Client: What surface does this minibinder cover? The target is a helix-turn-helix transcriptional regulator from Nitrobacteraceae, or possibly one domain of it.

Target: METLDSPESVRAAFSGPMVKTGRPTARPQRVEAIPGQTGRLKALRAAYGYTEAAAFARFLDIPVQTYNPFENGARLSLPVALQIVRRIPGMTLDYLYFGKPDGLPLDVARRLGLLDPPGKRSS

Starting binder, 68 residues: SLAEAARLLRIKNPVTDKFDAEFDRLAEERKKAGGEDREVTLQRMRALLRDFAAFSDFMDRQIAEAAQ

The two are predicted to dock like this:
Amino acid sequence: METLDSPESVRAAFSGPMVKTGRPTARPQRVEAIPGQTGRLKALRAAYGYTEAAAFARFLDIPVQTYNPFENGARLSLPVALQIVRRIPGMTLDYLYFGKPDGLPLDVARRLGLLDPPGKRSS
Amino acid sequence: SLAEAARLLRIKNPVTDKFDAEFDRLAEERKKAGGEDREVTLQRMRALLRDFAAFSDFMDRQIAEAAQ
């Protein structure tokens, strides 16, 4: 069903010019590569009981050295973002990259503190 | 094992590097864009994310098929 289309259907993104170095570089003490990314990651792991990044990395089954830069300003890589989505039921790439809560299940949004009563706005 | 090989290929391969590089390029483009161009670039970033997820699923199926 979804067997053959994936690599070929991305050619518009692939056939465009490639950045020469292509890799995100960890950048100390700079504006975040993705606005709000580090706060969302920290809030997400805290909501799931992981007060330290190393415990969360272990939960994700990835090395802490691979994960830590994403809490320190480096752009969250697509493979790690997808791993987070796979390991946390209901998590979405839209939330991780863009802060959009709209696709999150109610229980996930509540855990993250994203539900407001009607008529109240604070965020 | 074949399951471990599949995980390694998902995490590290040249196609995922190209997805990441294109996502970076679009993210930088979005920061410089204004008005309608910002929204167009956002929609391209979302499309790239969908394509990556589909590619990852496709690779998982191909690896599983080869294991049999």
């Amino acid at each position: 069903m979804e067997t053959l289309d994936s690599p070929e259907s991305v050619r518009a993104a692939f056939s465009g010019p490639m950045v020469k170095t292509g890799r995100p570089t960890a950048r100390p003490q700079r504006v975040e590569a993705i606005p709000g990314q580090t706060g969302r990651l920290k809030a997400l792991r805290a909501a799931y009981g992981y007060t330290e990044a190393a415990a969360f990395a272990r939960f994700l089954d990835i090395p802490v050295q691979t994960y830590n830069p994403f809490e320190n300003g480096a752009r969250l890589s697509l493979p790690v973002a997808l791993q987070i989505v796979r390991r946390i039921p209901g998590m979405t790439l839209d939330y991780l990259y863009f802060g959009k809560p709209d696709g999150l299940p109610l229980d996930v949004a509540r855990r993250l503190g994203l539900l407001d009563p009607p008529g109240k706005r604070s965020s | 094992s074949l399951a471990e090989a599949a995980r390694l290929l998902r995490i590290k391969n040249p196609v995922t590097d190209k997805f990441d590089a294109e996502f970076d390029r679009l993210a930088e483009e979005r920061k410089k864009a204004g008005g309608e161009d910002r929204e167009v670039t956002l929609q391209r970033m979302r499309a790239l994310l969908r394509d990556f997820a589909a590619f990852s699923d496709f690779m998982d199926r191909q690896i599983a098929e080869a294991a049999q």

Consultant: It covers a hydrophobic patch made of the target's Leu78, Pro79, Leu82, Leu93, Tyr97 and Phe98, along with the charged Arg75, Arg86 and Asp94. The binder's first helix lies mainly by Arg75 to Pro79, and its second crosses the patch. All structures and effects here are computer predictions, with no laboratory measurement behind them.

Client: Taking the starting binder as the baseline, what does asparagine in place of Arg61 do?

Consultant: It gives a poorer predicted binder. Neither side chain at this second-helix position keeps a contact with the target. The binder shifts, but the contacts leave the loss unexplained.

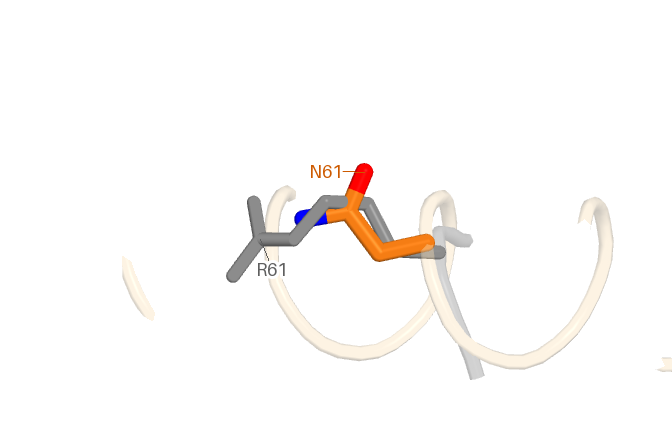
Asparagine (new, orange) in place of Arg61 (old, gray), with the old binder overlaid on the new pose and no target residue (otherwise blue) near enough to draw. Throughout, dashed lines are the polar contacts of just the one model drawn; a bond that most other predictions lack is treated as absent in the text.

Client: And glutamine in place of Met45?

Consultant: The modelled interaction gets much weaker. Both residues rest against the target's Phe98 from the second helix, and in the shifted pose the binder's Phe23 reaches that ring too. A polar amide is probably a worse partner for it than methionine's greasy chain.

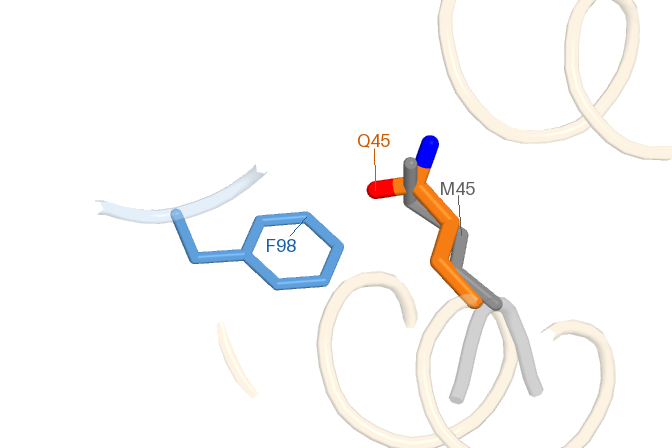
Glutamine in place of Met45, beside the target's Phe98.

Client: What about valine in place of Asp24, on the first helix?

Consultant: That is computed to be strongly unfavorable. Valine still touches the target's Arg75 but cannot form aspartate's salt bridge, the likely cost. Hydrogen bonds from the binder's Asp20 and Ser56 to the target's Arg75 and Arg86, respectively, also disappear.

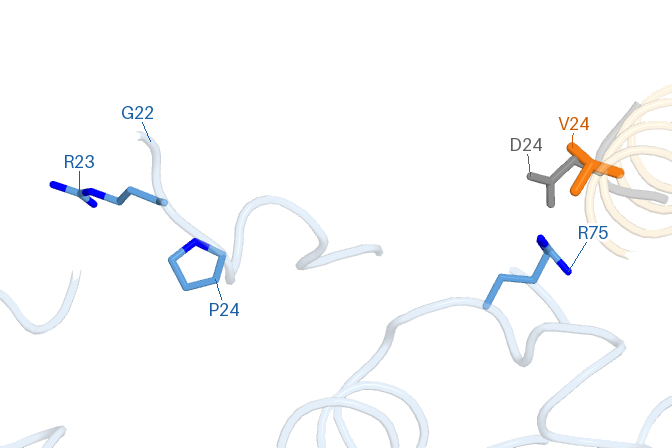
Valine in place of Asp24, with the target's Gly22, Arg23, Pro24 and Arg75.

Client: The next step puts tyrosine in place of Asp20.

Consultant: The result is a far poorer predicted binder. From the first helix, aspartate makes a salt bridge and a backbone hydrogen bond with the target's Arg75, leans on Ser77 and hydrogen-bonds to the Leu78 backbone. With tyrosine the binder cannot be placed reliably, suggesting that a bulky neutral ring does not suit this polar site.

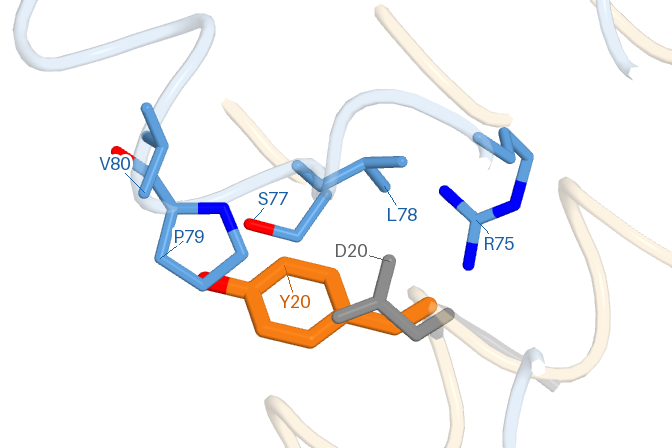
Tyrosine in place of Asp20, overlaid on the earlier pose, with the target's Arg75 and Ser77 through Val80.

Client: How does valine in place of Glu22 fare?

Consultant: The modelled interaction becomes far weaker, and no dependable arrangement of the complex emerges. This first-helix glutamate has no lasting target contact, so no lost interaction accounts for it. Valine's low preference for helices may contribute.

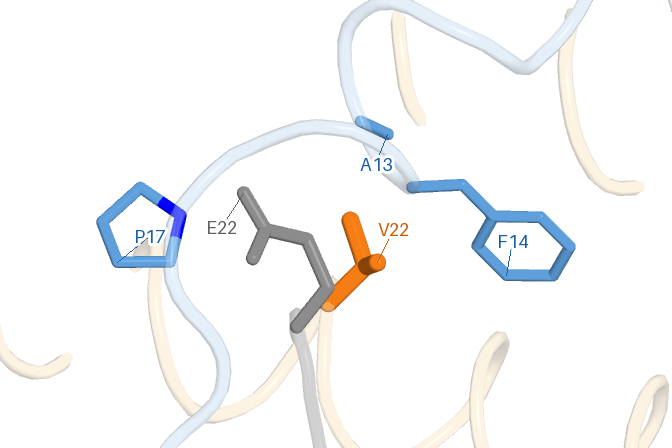
Valine in place of Glu22, overlaid on the earlier pose, near the target's Ala13, Phe14 and Pro17.

Client: And isoleucine in place of Asp24?

Consultant: This replacement is computed to be very unfavorable. Like valine, isoleucine lies against the target's Arg75 without pairing with its charge. Both results point to the salt bridge, though both side chains also branch near the backbone, which may strain the helix.

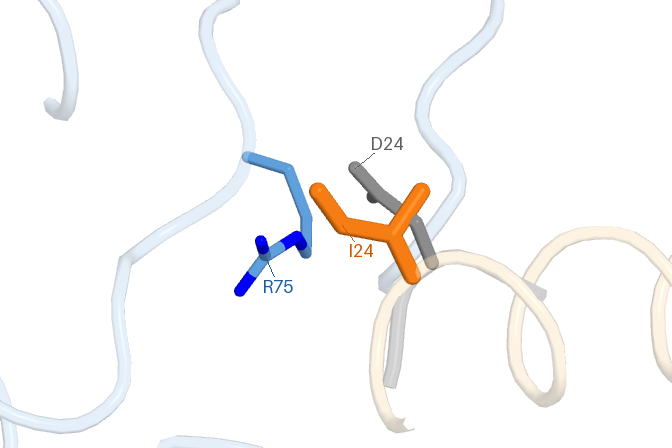
Isoleucine in place of Asp24, by the target's Arg75, with the old binder overlaid on the new pose.

Client: What comes of isoleucine in place of Ala21?

Consultant: Predicted binding is essentially unchanged. The pose moves, but neither residue at this first-helix position engages the target consistently. The baseline keeps alanine.

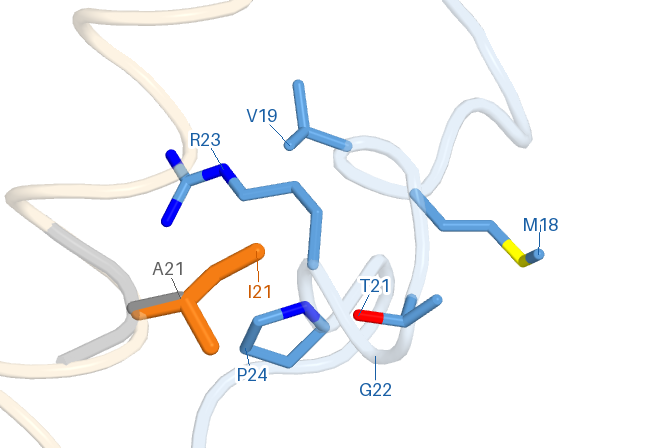
Isoleucine in place of Ala21, near target residues including Met18, Val19 and Pro24, with the old binder overlaid on the new pose.

Client: On the second helix, what about glutamate in place of Ser56?

Consultant: The modelled interaction weakens. Serine hydrogen-bonds to the target's Arg86, whereas glutamate settles against Leu82, perhaps a poor setting for a charge. The binder gains some packing elsewhere, but its Asp20 loses the backbone hydrogen bond to the target's Arg75, and its Phe52 leaves the target's Pro79.

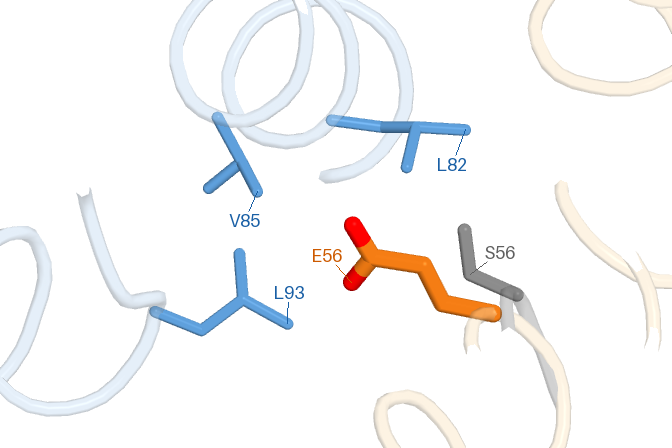
Glutamate in place of Ser56, by the target's Leu82, Val85 and Leu93, with the old binder overlaid on the new pose.

Client: Next is glutamine in place of Val15.

Consultant: It is computed to be about neutral, so valine stays. Neither residue holds a target contact from this first-helix position. Elsewhere, the same Asp20 and Phe52 contacts go as in the previous step, the binder's Arg7 meets the target's Gln83, and the binder's Glu4 nears the target's like-charged Asp61, with little net effect.

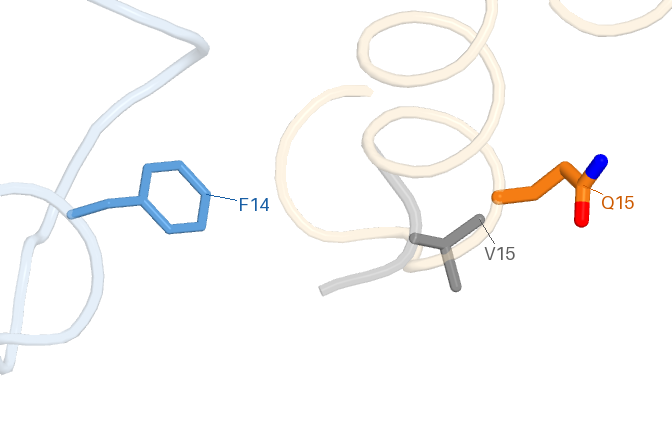
Glutamine in place of Val15, near the target's Phe14.

Client: What happens with phenylalanine in place of Arg46?

Consultant: It makes a much poorer predicted binder. This second-helix arginine forms a salt bridge with the target's Asp94 and lies against Phe98. The variant has no trustworthy pose, so an aromatic ring apparently cannot stand in for the charge pair.

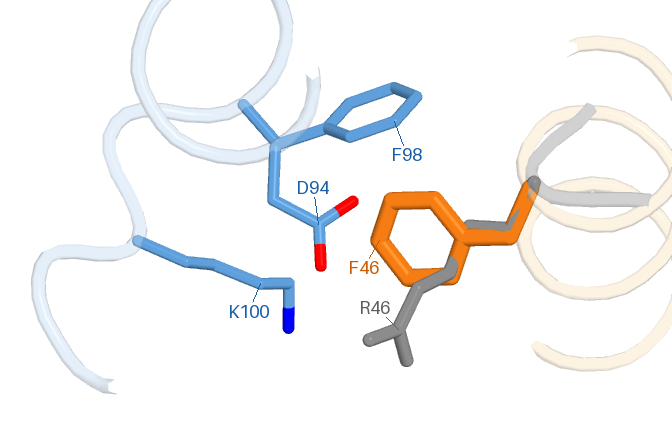
Phenylalanine in place of Arg46, overlaid on the earlier pose, with the target's Asp94, Phe98 and Lys100.

Client: And arginine in place of Glu22?

Consultant: The modelled interaction stays about level, and the baseline stands. Arginine, like glutamate, finds no steady partner, though the binder's Arg7 adds packing against the target's Asp61. Since reversing the charge is tolerated, valine's penalty here probably reflects shape or helix preference.

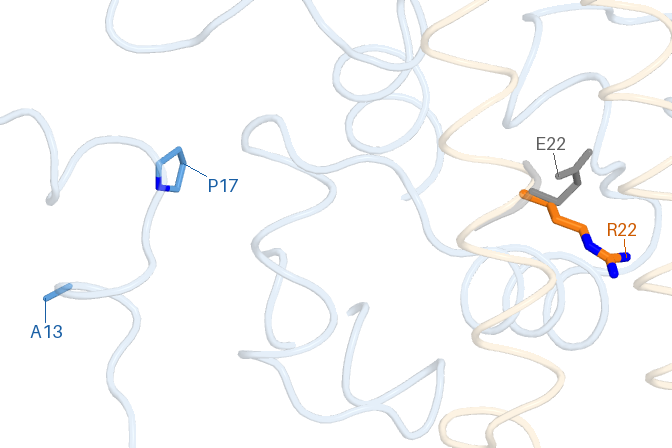
Arginine in place of Glu22, near the target's Ala13 and Pro17.

Client: How about isoleucine in place of Val15?

Consultant: That is computed to be unfavorable. The binder moves, with this position still lacking a stable target contact. The contacts do not show why isoleucine costs something when glutamine does not.

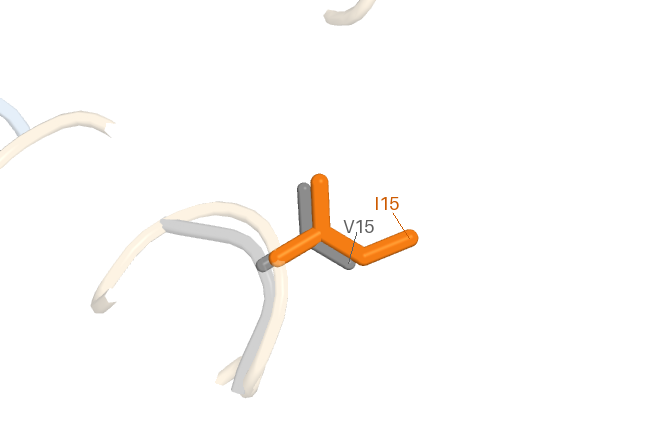
Isoleucine in place of Val15, with the old binder overlaid on the new pose and no target residue near enough to draw.

Client: What does valine in place of Glu28 do?

Consultant: A poorer predicted binder results. Neither residue at this first-helix position holds onto the target, but the binder's Asp20 and Phe52 trade contacts as they do with glutamate at 56. The cause is unclear, since their losses also accompany the harmless glutamine at 15.

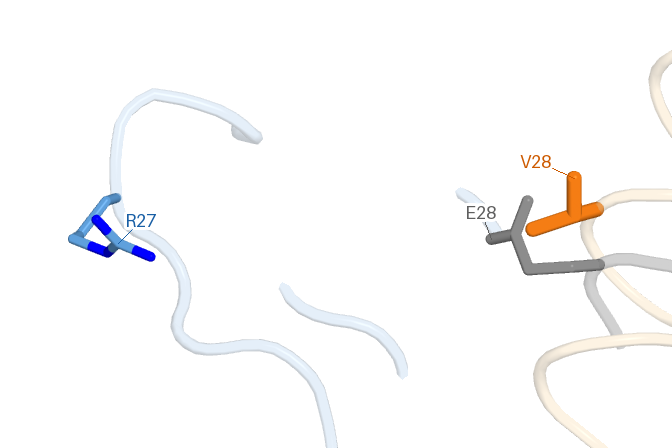
Valine in place of Glu28, near the target's Arg27.

Client: And leucine in place of Asp20?

Consultant: The modelled interaction weakens sharply, leaving the binder's placement uncertain. Leucine's side chain can neither pair with the target's Arg75 nor hydrogen-bond to the Leu78 backbone. Together with tyrosine, it suggests that this site needs a carboxylate.

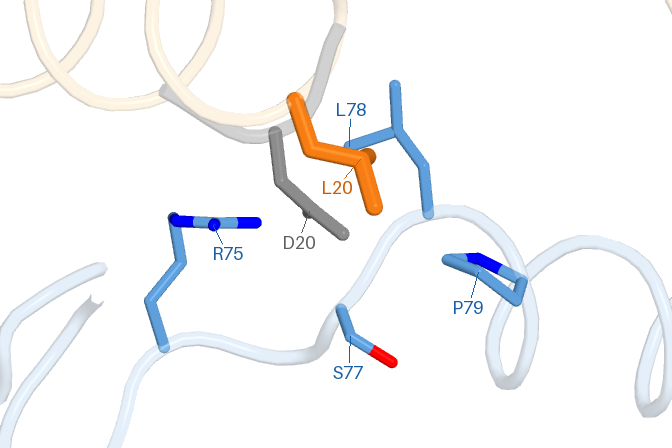
Leucine in place of Asp20, overlaid on the earlier pose, with the target's Arg75, Ser77, Leu78 and Pro79.

Client: What about asparagine in place of Thr16?

Consultant: This is a better predicted binder and becomes the baseline. Both residues sit against the target's Pro79 from the first helix. As the pose adjusts, packing against the target's Arg75 passes from the binder's Asp24 to its Asp20. That reseating may help, though the contacts give no clear reason.

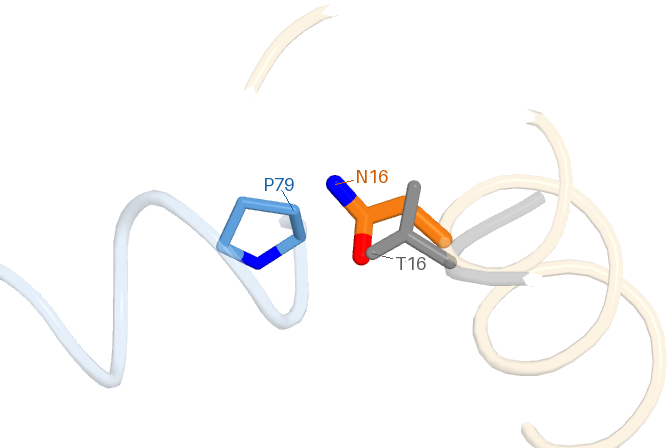
Asparagine in place of Thr16, by the target's Pro79, with the old binder overlaid on the new pose.

Client: With Asn16 carried forward, how does glutamate in place of Asp20 fare?

Consultant: The modelled interaction gets stronger, and the replacement is kept. Glutamate preserves the salt bridge and backbone hydrogen bond to the target's Arg75, the packing on Ser77 and Leu78, and the bond to the Leu78 backbone. Its packing on Arg75 goes, while the binder's Asn16 and Leu49 part from the target's Pro79 and Leu78, respectively. The longer chain plausibly presents the same charge at a more comfortable distance.

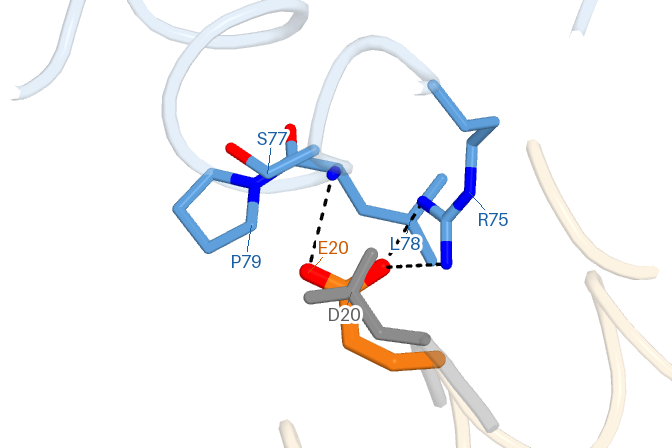
Glutamate in place of Asp20, with the target's Arg75, Ser77, Leu78 and Pro79.

Client: Which design comes out best overall?

Consultant: The one with Asn16 and Glu20, a far better predicted binder than the start, with a confidently modelled interface.

Final binder: SLAEAARLLRIKNPVNDKFEAEFDRLAEERKKAGGEDREVTLQRMRALLRDFAAFSDFMDRQIAEAAQ

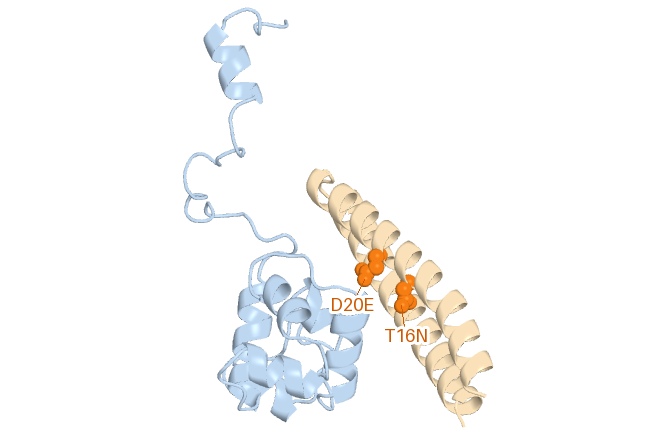
The final complex, with the target pale blue, the binder pale orange and the changed side chains, Asn16 and Glu20, as orange spheres.

Client: So what does this target want from a binder?

Consultant: The predictions favor acidic side chains at binder positions 20 and 24, facing the target's Arg75, with glutamate preferred at 20, at least alongside the favorable Asn16. They also favor hydrophobic methionine at 45 against the target's Phe98, arginine at 46 for its Asp94, and serine over glutamate at 56.

The binder's Phe23, Leu42, Leu49 and Phe52 cover the hydrophobic patch, and its Asp57 and Asp60 pair with the target's Arg86, though no replacement tests these positions.

The predictions argue against hydrophobic residues at binder positions 20, 24 and 46, and against a polar amide at 45. Even away from steady contacts, they disfavor valine at 22 or 28 and isoleucine at 15.